# Fitting a nanobody to a YbjN domain-containing protein

How can a binder cover exposed aromatic side chains while satisfying the carboxylates scattered among them? Hydrophobic groups benefit from burial, but charged groups need a polar partner to replace the water they lose. This site on a YbjN domain-containing protein presents both to a nanobody.

Target sequence: MSRSTSSEAIERGWDEPWYRIRSEGFEASFLPSDGEDLDEVCNVDVFVTMEDGSRWTATVFTVTEVERLMKLWAGTDEALGGRYFWVSDGLIVRDPGIDNMTAVITGLIENGEFSEVFQRVTNH

Starting nanobody: QLQLVESGGGLVQAGGSMRLSCAASGTIADLLVGWHRQAPGKQRELVAKIYGPVTYYDDSVKGRFTISRDNTKNTVYLQMNSLKVEDTAVYYCAALDKSRGEDFYWGQGTQVTVSS

Here is the predicted structure of the unmutated complex.
């Protein structure tokens, strides 16, 4: 029997300032800018809550956004004038958009790579 | 719990410059810190944010505003150049500790008024 893939989302919507997407096996909560076109999101913080209740975080960038940042830094002293790009919880994707980023998260979970990419959130 | 206090706002002529400061009561090095603004009759909007070396700017302020931080003073700055009347708003500092969850800490805001 084929796996259901009806948009990979069961439920989605704003819970300001978060845009939340509930998918099979996880919920992703994105922090885009107000008024930002969700299909064009290219630099965004995200939390992922797994079925077991564990929470994870990453910052997701497109390749183009990484290049733009590094060029911007050429006019400053940041990262040796943009000679490198590094962020501890960074994930680089090819294409923009919340739907694409959610599909990438799904793929990372299915491939067993998710916990190598996302950082575990801890509560005290 | 973390407290944030904004300062540096006031009245400025269009085309002028102003620097806002956000002083934190604790360490900010590992925090996502942002400046938001709310103009009369409009919703609060993200203006700029900084997390590690990575910065973000709303399109309306790119090239004019610069966010920076001084971890030794636990302070985040917003340098605003080439100010326009439409930059008039209350500016709020906000911080998020991503390692601990989704809850933001907010300052009380500082007024920026740009006159023509």
């Amino acid at each position: 029997m084929s796996r259901s893939t009806s948009s990979e989302a069961i439920e989605r919507g704003w819970d300001e300032p978060w845009y939340r997407i509930r998918s099979e096996g996880f919920e992703a909560s994105f922090l885009p800018s107000d008024g930002e076109d969700l299909d064009e999101v290219c630099n965004v913080d995200v939390f992922v809550t797994m079925e077991d209740g564990s929470r994870w975080t990453a910052t997701v960038f497109t390749v183009t956004e990484v290049e733009r940042l590094m060029k911007l830094w050429a006019g400053t002293d940041e990262a040796l004038g943009g000679r490198y790009f590094w962020v501890s919880d960074g994930l680089i994707v090819r294409d923009p958009g919340i739907d694409n980023m959610t599909a990438v998260i799904t793929g990372l979970i299915e491939n067993g790579e998710f916990s190598e990419v996302f950082q575990r959130v801890t509560n005290h | 719990q973390l407290q944030l206090v904004e300062s540096g706002g006031g009245l400025v002529q269009a085309g002028g410059s102003m620097r806002l400061s956000c002083a934190a009561s604790g360490t900010i090095a590992d925090l996502l810190v942002g400046w938001h603004r709310q103009a009369p009759g409009k919703q609060r909007e993200l203006v700029a944010k900084i997390y590690g070396p990575v910065t973000y700017y709303d399109d309306s302020v790119k090239g004019r505003f610069t966010i920076s931080r001084d971890n030794t003073k636990n302070t985040v700055y917003l340098q605003m150049n080439s100010l326009k009347v439409e930059d008039t708003a209350v500016y709020y500092c906000a911080a998020l500790d991503k390692s601990r969850g989704e809850d933001f800490y907010w300052g009380q805001g500082t007024q920026v008024t740009v006159s023509s």

All structures and binding effects here are computed, so they are plausible estimates rather than measurements. Numbering runs sequentially along each chain, without an antibody scheme. Substitutions are always in the binder, and each mutant is built from and compared with the running best, initially the starting nanobody.

## Mutant 1

Problem: In CDR3, Arg100 touches target His124, Glu102 pairs with target Arg20 while lying against Trp18 and Phe47, and Phe104 covers target Pro17, Trp18 and Leu31. What does R100N+E102R+F104P do?

Solution: Predicted binding diminishes sharply, and no reliable pose emerges. Placing a positive charge near target Arg20 and constraining the loop with proline are both plausible causes.

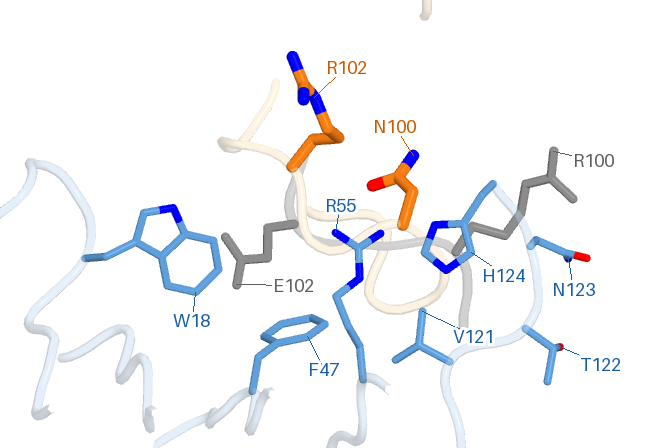
R100N+E102R near target Trp18, Phe47 and His124, with old side chains gray, new ones orange and target residues blue. In every panel, a dashed line is a polar contact in that particular model; a bond that most other predictions lack is treated as absent in the text.

## Mutant 2

Problem: Binder Phe104 rests on target Pro17, Trp18 and Leu31. How does the smaller, still hydrophobic side chain of F104L fare?

Solution: Predicted binding is about the same, and the starting design stays. Leu104 retains only target Pro17, suggesting that the ring's wider reach is dispensable in this background.

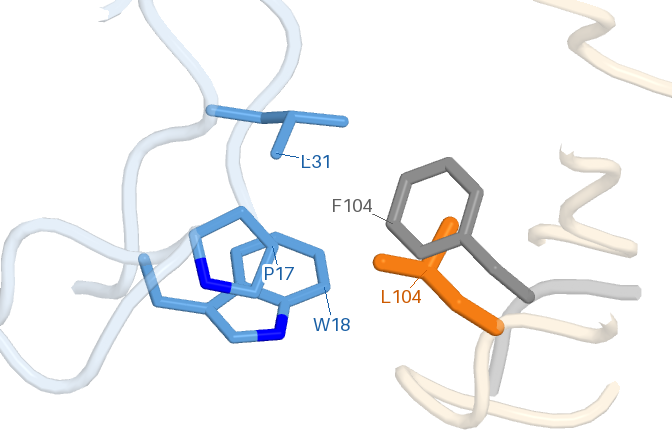
F104L beside target Pro17, Trp18 and Leu31.

## Mutant 3

Problem: Asp30 in CDR1 has no steady partner, Val54 in CDR2 sits against target Phe61, Trp73 and Phe85, and binder Arg100 touches target His124. What follows from D30G+V54I+R100L?

Solution: The modelled interaction is essentially unchanged, so nothing is kept. Ile54 additionally reaches target Leu69, while Leu100 only grazes target Val121 and Thr122. These changes may be minor or may cancel.

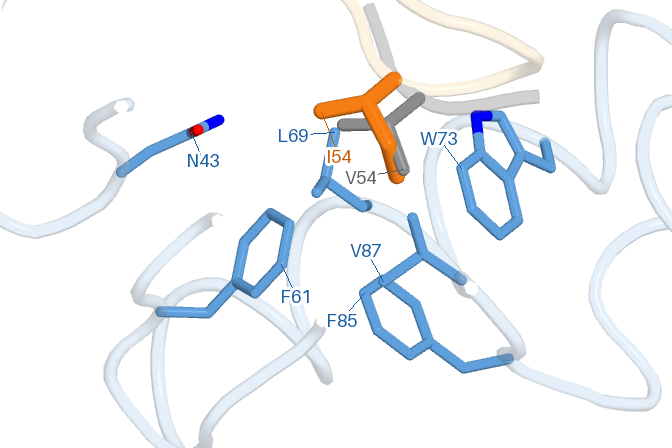
V54I among target Phe61, Leu69, Trp73 and Phe85.

## Mutant 4

Problem: Binder Val54 faces the aromatic cluster of target Phe61, Trp73 and Phe85, while Asp103 in CDR3 makes no lasting contact. What about V54F+D103S?

Solution: This is a better predicted binder and becomes the running best. Phe54 keeps the cluster and adds target Val87. Elsewhere, binder Leu32 meets target Leu31, and binder Lys49 and Asp58 hydrogen-bond to the backbones of target Leu31 and Gly35, respectively. Fuller packing may help, as may removing a negative charge near an acidic target.

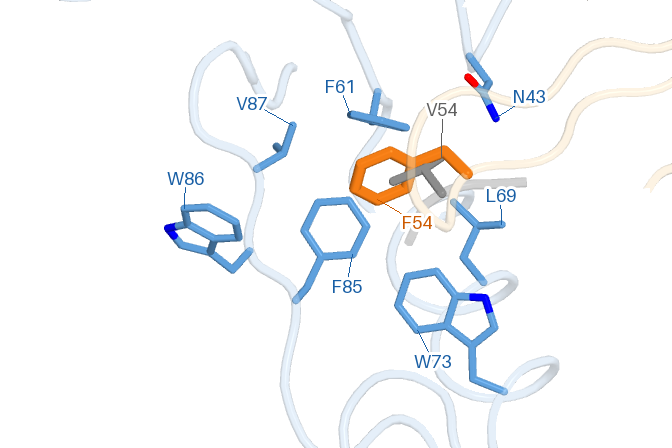
V54F among target Phe61, Trp73, Phe85 and Val87.

## Mutant 5

Problem: Binder Phe104 still spans target Pro17, Trp18 and Leu31. What happens when F104M exchanges its ring for a flexible chain?

Solution: The modelled interaction gets weaker. Met104 merely brushes target Pro17. Lost packing is a likely contributor, though an incomplete explanation, since leucine gives up much of the same surface without penalty in the starting background.

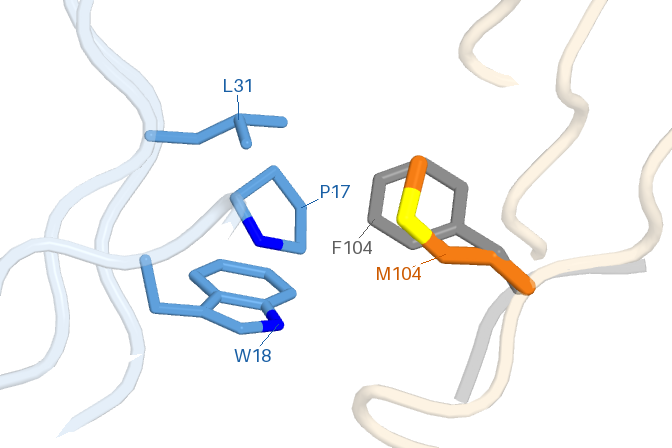
F104M beside target Pro17, Trp18 and Leu31.

## Mutant 6

Problem: Tyr56 in CDR2 hydrogen-bonds to target Glu36 and touches Asn43, while Gly101 in CDR3 skims target Phe47, Arg55 and Val121. How does Y56T+G101Y compare?

Solution: It is a much poorer predicted binder, and its pose shifts. Thr56 meets target Leu69, while Tyr101 lies against target Phe47 and Arg55 and hydrogen-bonds to Thr49. Binder Leu32 loses target Leu31 and Asp45. The new contacts apparently come at the expense of the overall fit.

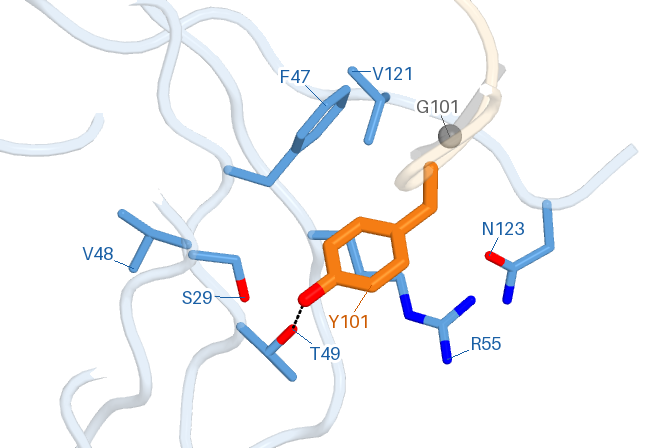
G101Y near target Phe47, Thr49 and Arg55.

## Mutant 7

Problem: In CDR2, Tyr51 hydrogen-bonds to target Asp89, and Pro53 nestles against target Trp73 and Glu78. Binder Glu102 forms a salt bridge with target Arg20. What does Y51N+P53F+E102V do?

Solution: It is predicted to diminish binding greatly, leaving no dependable placement. Valine cannot replace the salt bridge, and CDR2 changes shape and reach at the same time, so either loop could be responsible.

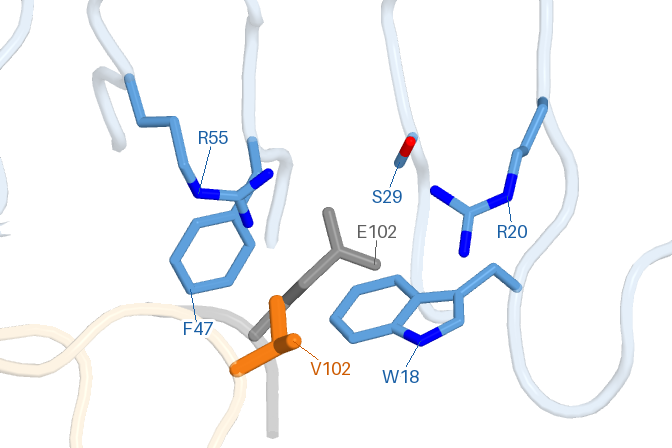
E102V near target Trp18, Arg20 and Phe47.

## Mutant 8

Problem: Binder Phe54 occupies the target's aromatic cluster, binder Tyr56 contacts target Glu36 and Asn43, and binder Arg100 touches target His124. What comes of F54V+Y56D+R100L?

Solution: Predicted binding diminishes. Val54 retains only target Phe61 and Trp73, and Leu100 makes glancing contact. Asp56 pairs with target Arg68 but also approaches the like-charged Glu65. Binder Pro53 loses its backbone hydrogen bond to target Trp73. Thinner packing and repulsion may outweigh the new salt bridge.

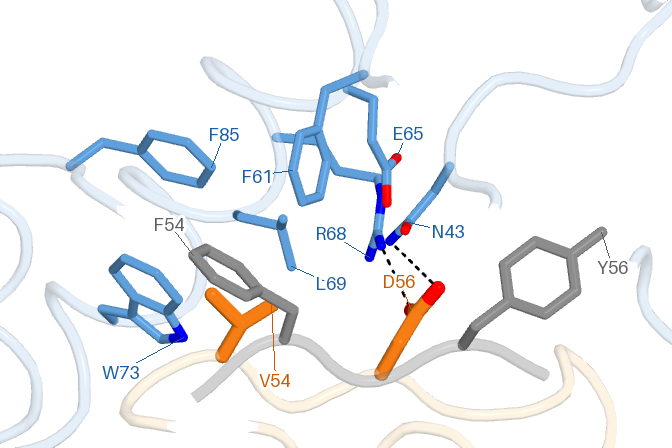
F54V+Y56D near target Phe61, Glu65, Arg68 and Trp73.

## Mutant 9

Problem: Binder Phe54 contacts target Phe61, Trp73, Phe85 and Val87, and binder Phe104 covers target Pro17, Trp18 and Leu31. What if F54I+F104M replaces both rings?

Solution: The result is a poorer predicted binder. Ile54 trades target Val87 for Leu69, and Met104 holds only target Pro17. Because F104M alone is unfavorable in this background, it could account for the decline.

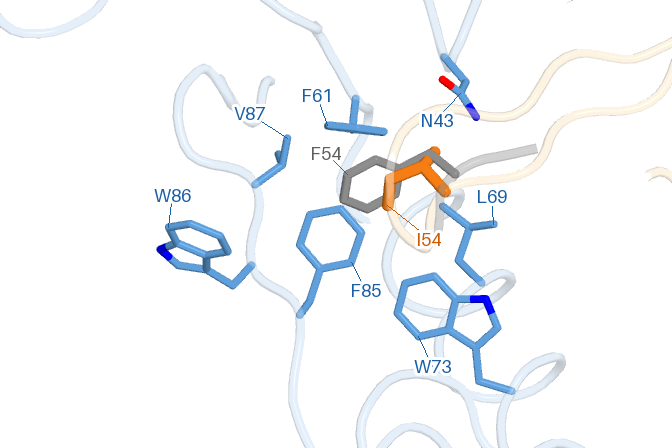
F54I among target Phe61, Leu69, Trp73, Phe85 and Val87.

## Mutant 10

Problem: Binder Tyr56 hydrogen-bonds to target Glu36 and leans on Asn43. How does a positive charge, through Y56K, fare here?

Solution: Predicted binding holds level, and the running best stays. Lys56 forms a salt bridge with target Glu36 and still touches Asn43, but binder Lys49 loses its hydrogen bond to the target Leu31 backbone. Gain and loss may offset each other.

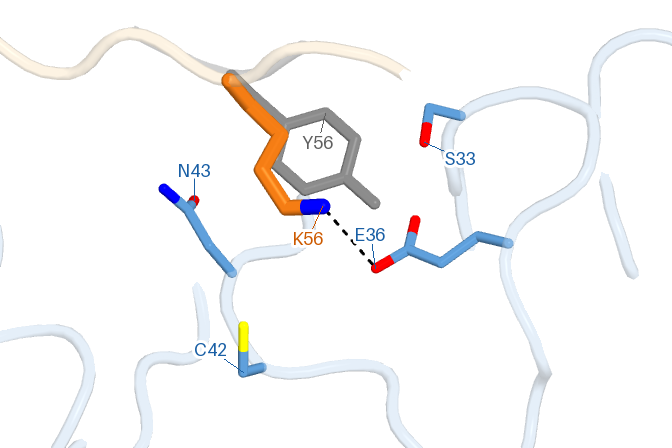
Y56K beside target Glu36 and Asn43.

## Mutant 11

Problem: Leu32 in CDR1 touches target Leu31 and Asp45, and binder Tyr51 hydrogen-bonds to target Asp89. What is the effect of L32I+Y51F?

Solution: The modelled interaction gets far weaker, with no trustworthy pose. Phenylalanine lacks a hydroxyl to offer the carboxylate, and isoleucine branches closer to the backbone than leucine. Either difference might spoil the fit.

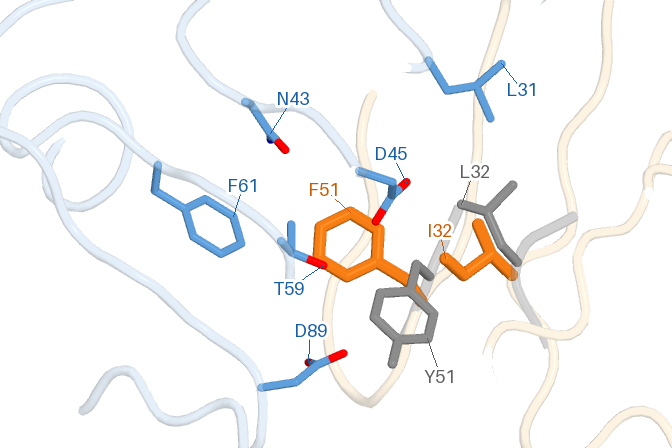
L32I+Y51F near target Leu31, Asp45 and Asp89.

## Mutant 12

Problem: Lys49 in CDR2 pairs with target Asp45 and hydrogen-bonds to the target Leu31 backbone. Binder Leu32 touches those same residues, and binder Arg100 meets target His124. What about L32K+K49R+R100K?

Solution: Predicted binding falls steeply, and the complex has no settled arrangement. An extra charge and a bulkier cation may crowd the space around target Asp45, although the substitutions cannot be separated.

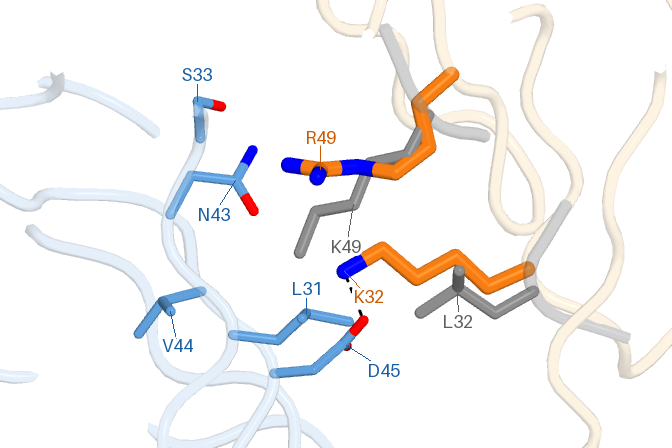
L32K+K49R near target Leu31, Asn43 and Asp45.

## Mutant 13

Problem: Binder Tyr56 contacts target Glu36 and Asn43. In CDR3, Arg100 touches target His124, and Gly101 grazes target Phe47, Arg55 and Val121. How does Y56V+R100K+G101A fare?

Solution: It is a far poorer predicted binder, too uncertainly placed to assign contacts. Valine's side chain cannot hydrogen-bond to target Glu36, and the CDR3 turn may need backbone angles that favor glycine.

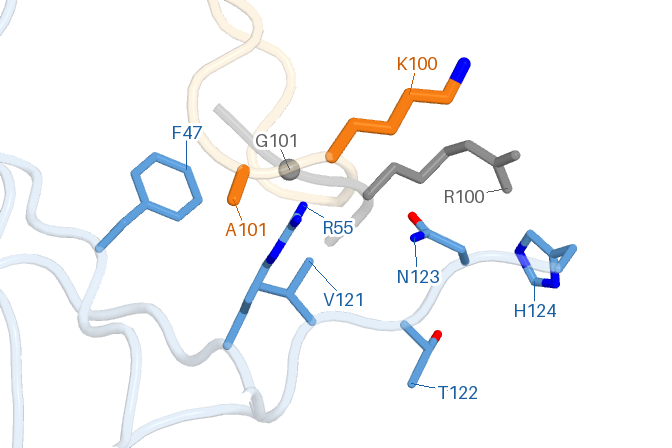
R100K+G101A near target Phe47, Arg55, Val121 and His124.

## Mutant 14

Problem: Binder Lys49 and Glu102 pair with target Asp45 and Arg20, respectively, while binder Gly101 lies lightly against target Phe47, Arg55 and Val121. What does K49L+G101W+E102Q do?

Solution: A large drop in predicted binding follows, without a credible pose. Neutralizing both charges removes their capacity for salt bridges, and tryptophan may be too bulky for the turn.

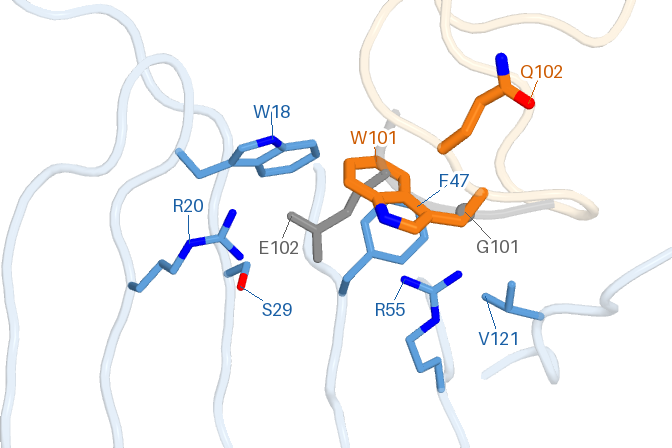
G101W+E102Q, laid onto the earlier design's pose, near target Trp18, Arg20, Phe47 and Arg55.

## Mutant 15

Problem: Binder Tyr51 hydrogen-bonds to target Asp89, binder Phe54 sits in the target's aromatic cluster, and binder Arg100 touches target His124. What follows from Y51R+F54I+R100L?

Solution: The combination is predicted to boost binding and becomes the running best. Arg51 forms a salt bridge with target Asp89, Ile54 keeps the cluster, and Leu100 rests on target His124. Binder Tyr56 gains hydrogen bonds to target Ser33, while binder Leu32 loses target Leu31. The new charge pair is a plausible cause, since Ile54 and Leu100 also appear in the neutral mutant 3, but Y51R is not tested alone.

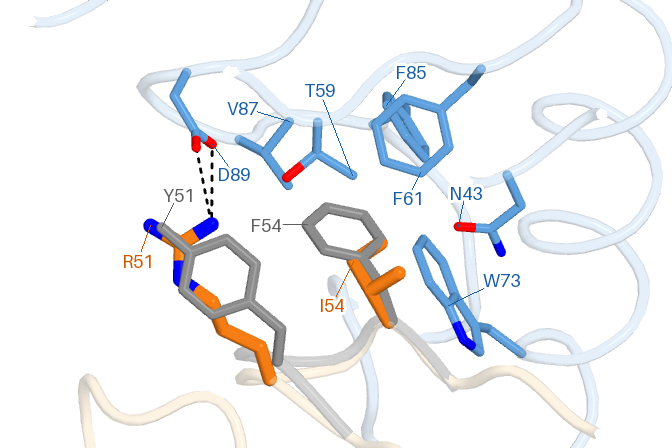
Y51R+F54I near target Phe61, Trp73, Phe85 and Asp89.

## Mutant 16

Problem: Lys98 in CDR3 bridges target Asp45 and Asp89 and hydrogen-bonds to target Thr59 and the Ala58 backbone. Binder Lys49 also pairs with target Asp45, and binder Gly101 skims target Phe47. What about K49Y+K98R+G101Y?

Solution: The modelled interaction weakens greatly, and no reliable complex forms. Lysine's compact ammonium group may suit this polar pocket better than arginine's broad guanidinium, though either new tyrosine could also be at fault.

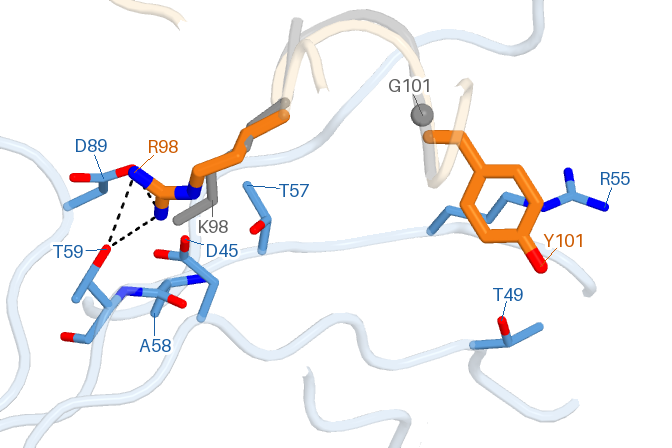
K98R+G101Y near target Asp45, Arg55, Thr59 and Asp89.

## Mutant 17

Problem: Binder Tyr56 now touches and hydrogen-bonds to target Ser33 and Glu36. What does Y56K do in this background?

Solution: The modelled interaction gets stronger, making this the running best. Lys56 pairs with target Glu36 and lies against Asn43, as in mutant 10. This time binder Lys49 keeps its hydrogen bond to the target Leu31 backbone, which may let the same salt bridge yield a net gain.

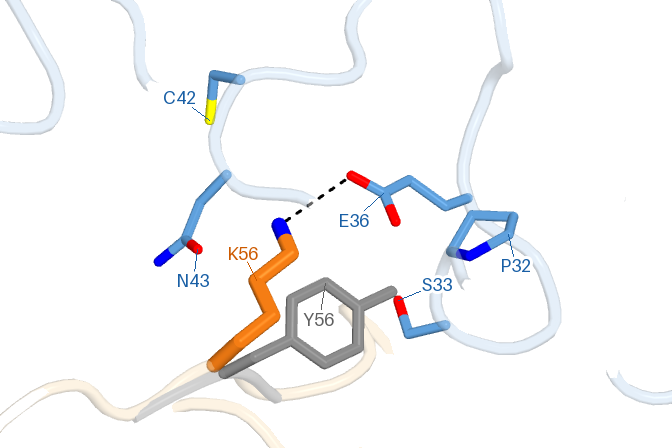
Y56K beside target Ser33, Glu36 and Asn43.

## Mutant 18

Problem: Binder Arg51 pairs with target Asp89, binder Pro53 contacts target Trp73 and Glu78, and binder Leu100 now only brushes target Arg55, Val121 and Thr122. How does R51N+P53F+L100N compare?

Solution: It is a poorer predicted binder. Asn51 has no steady partner, Phe53 keeps proline's contacts and adds target Ala79, and Asn100 grazes the target's C-terminal tail. Binder Arg69 also loses its pairing with target Glu78. The added packing probably fails to repay the lost salt bridges.

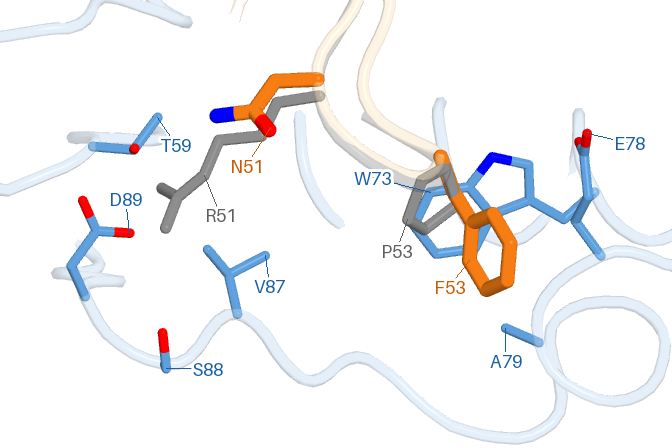
R51N+P53F near target Trp73, Glu78, Ala79 and Asp89.

## What this target wants

The best design is mutant 17, a far better predicted binder than the start, with a confidently modelled interface. It carries Y51R+V54I+Y56K+R100L+D103S.

Final sequence: QLQLVESGGGLVQAGGSMRLSCAASGTIADLLVGWHRQAPGKQRELVAKIRGPITKYDDSVKGRFTISRDNTKNTVYLQMNSLKVEDTAVYYCAALDKSLGESFYWGQGTQVTVSS

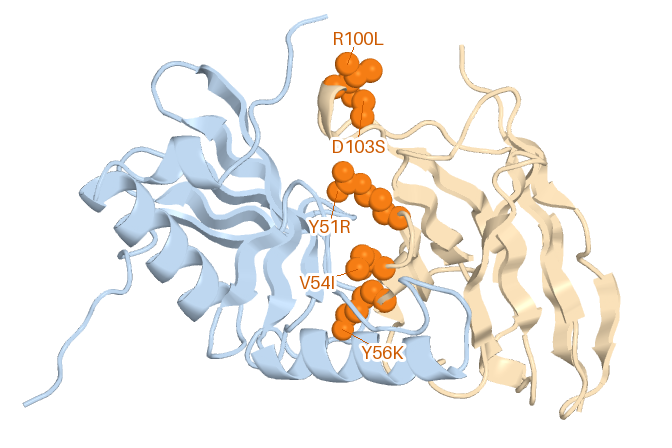
The final complex, with the target pale blue, the binder pale orange and side chains that differ from the start as orange spheres.

The predictions favor positive side chains matched to particular carboxylates: binder Lys49 and Lys98 at target Asp45, binder Arg51 and Lys98 at target Asp89, and, depending on background, binder Lys56 at target Glu36. Binder Glu102 supplies the opposite charge for target Arg20.

They also favor hydrophobic cover around these pairs. Isoleucine or phenylalanine at binder position 54 suits target Phe61, Trp73 and Phe85, with binder Pro53 alongside. Binder Phe104 covers target Pro17, Trp18 and Leu31, where leucine is tolerated in the starting design. Position 100 in the binder appears less demanding.

The clearest single substitution to avoid is F104M. Mutants that replace binder Leu32, Lys49, Lys98, Gly101 or Glu102 are all far poorer predicted binders, even when the replacement is chemically similar. Each carries several substitutions, so individual blame is uncertain, but the predictions favor leaving those residues in place.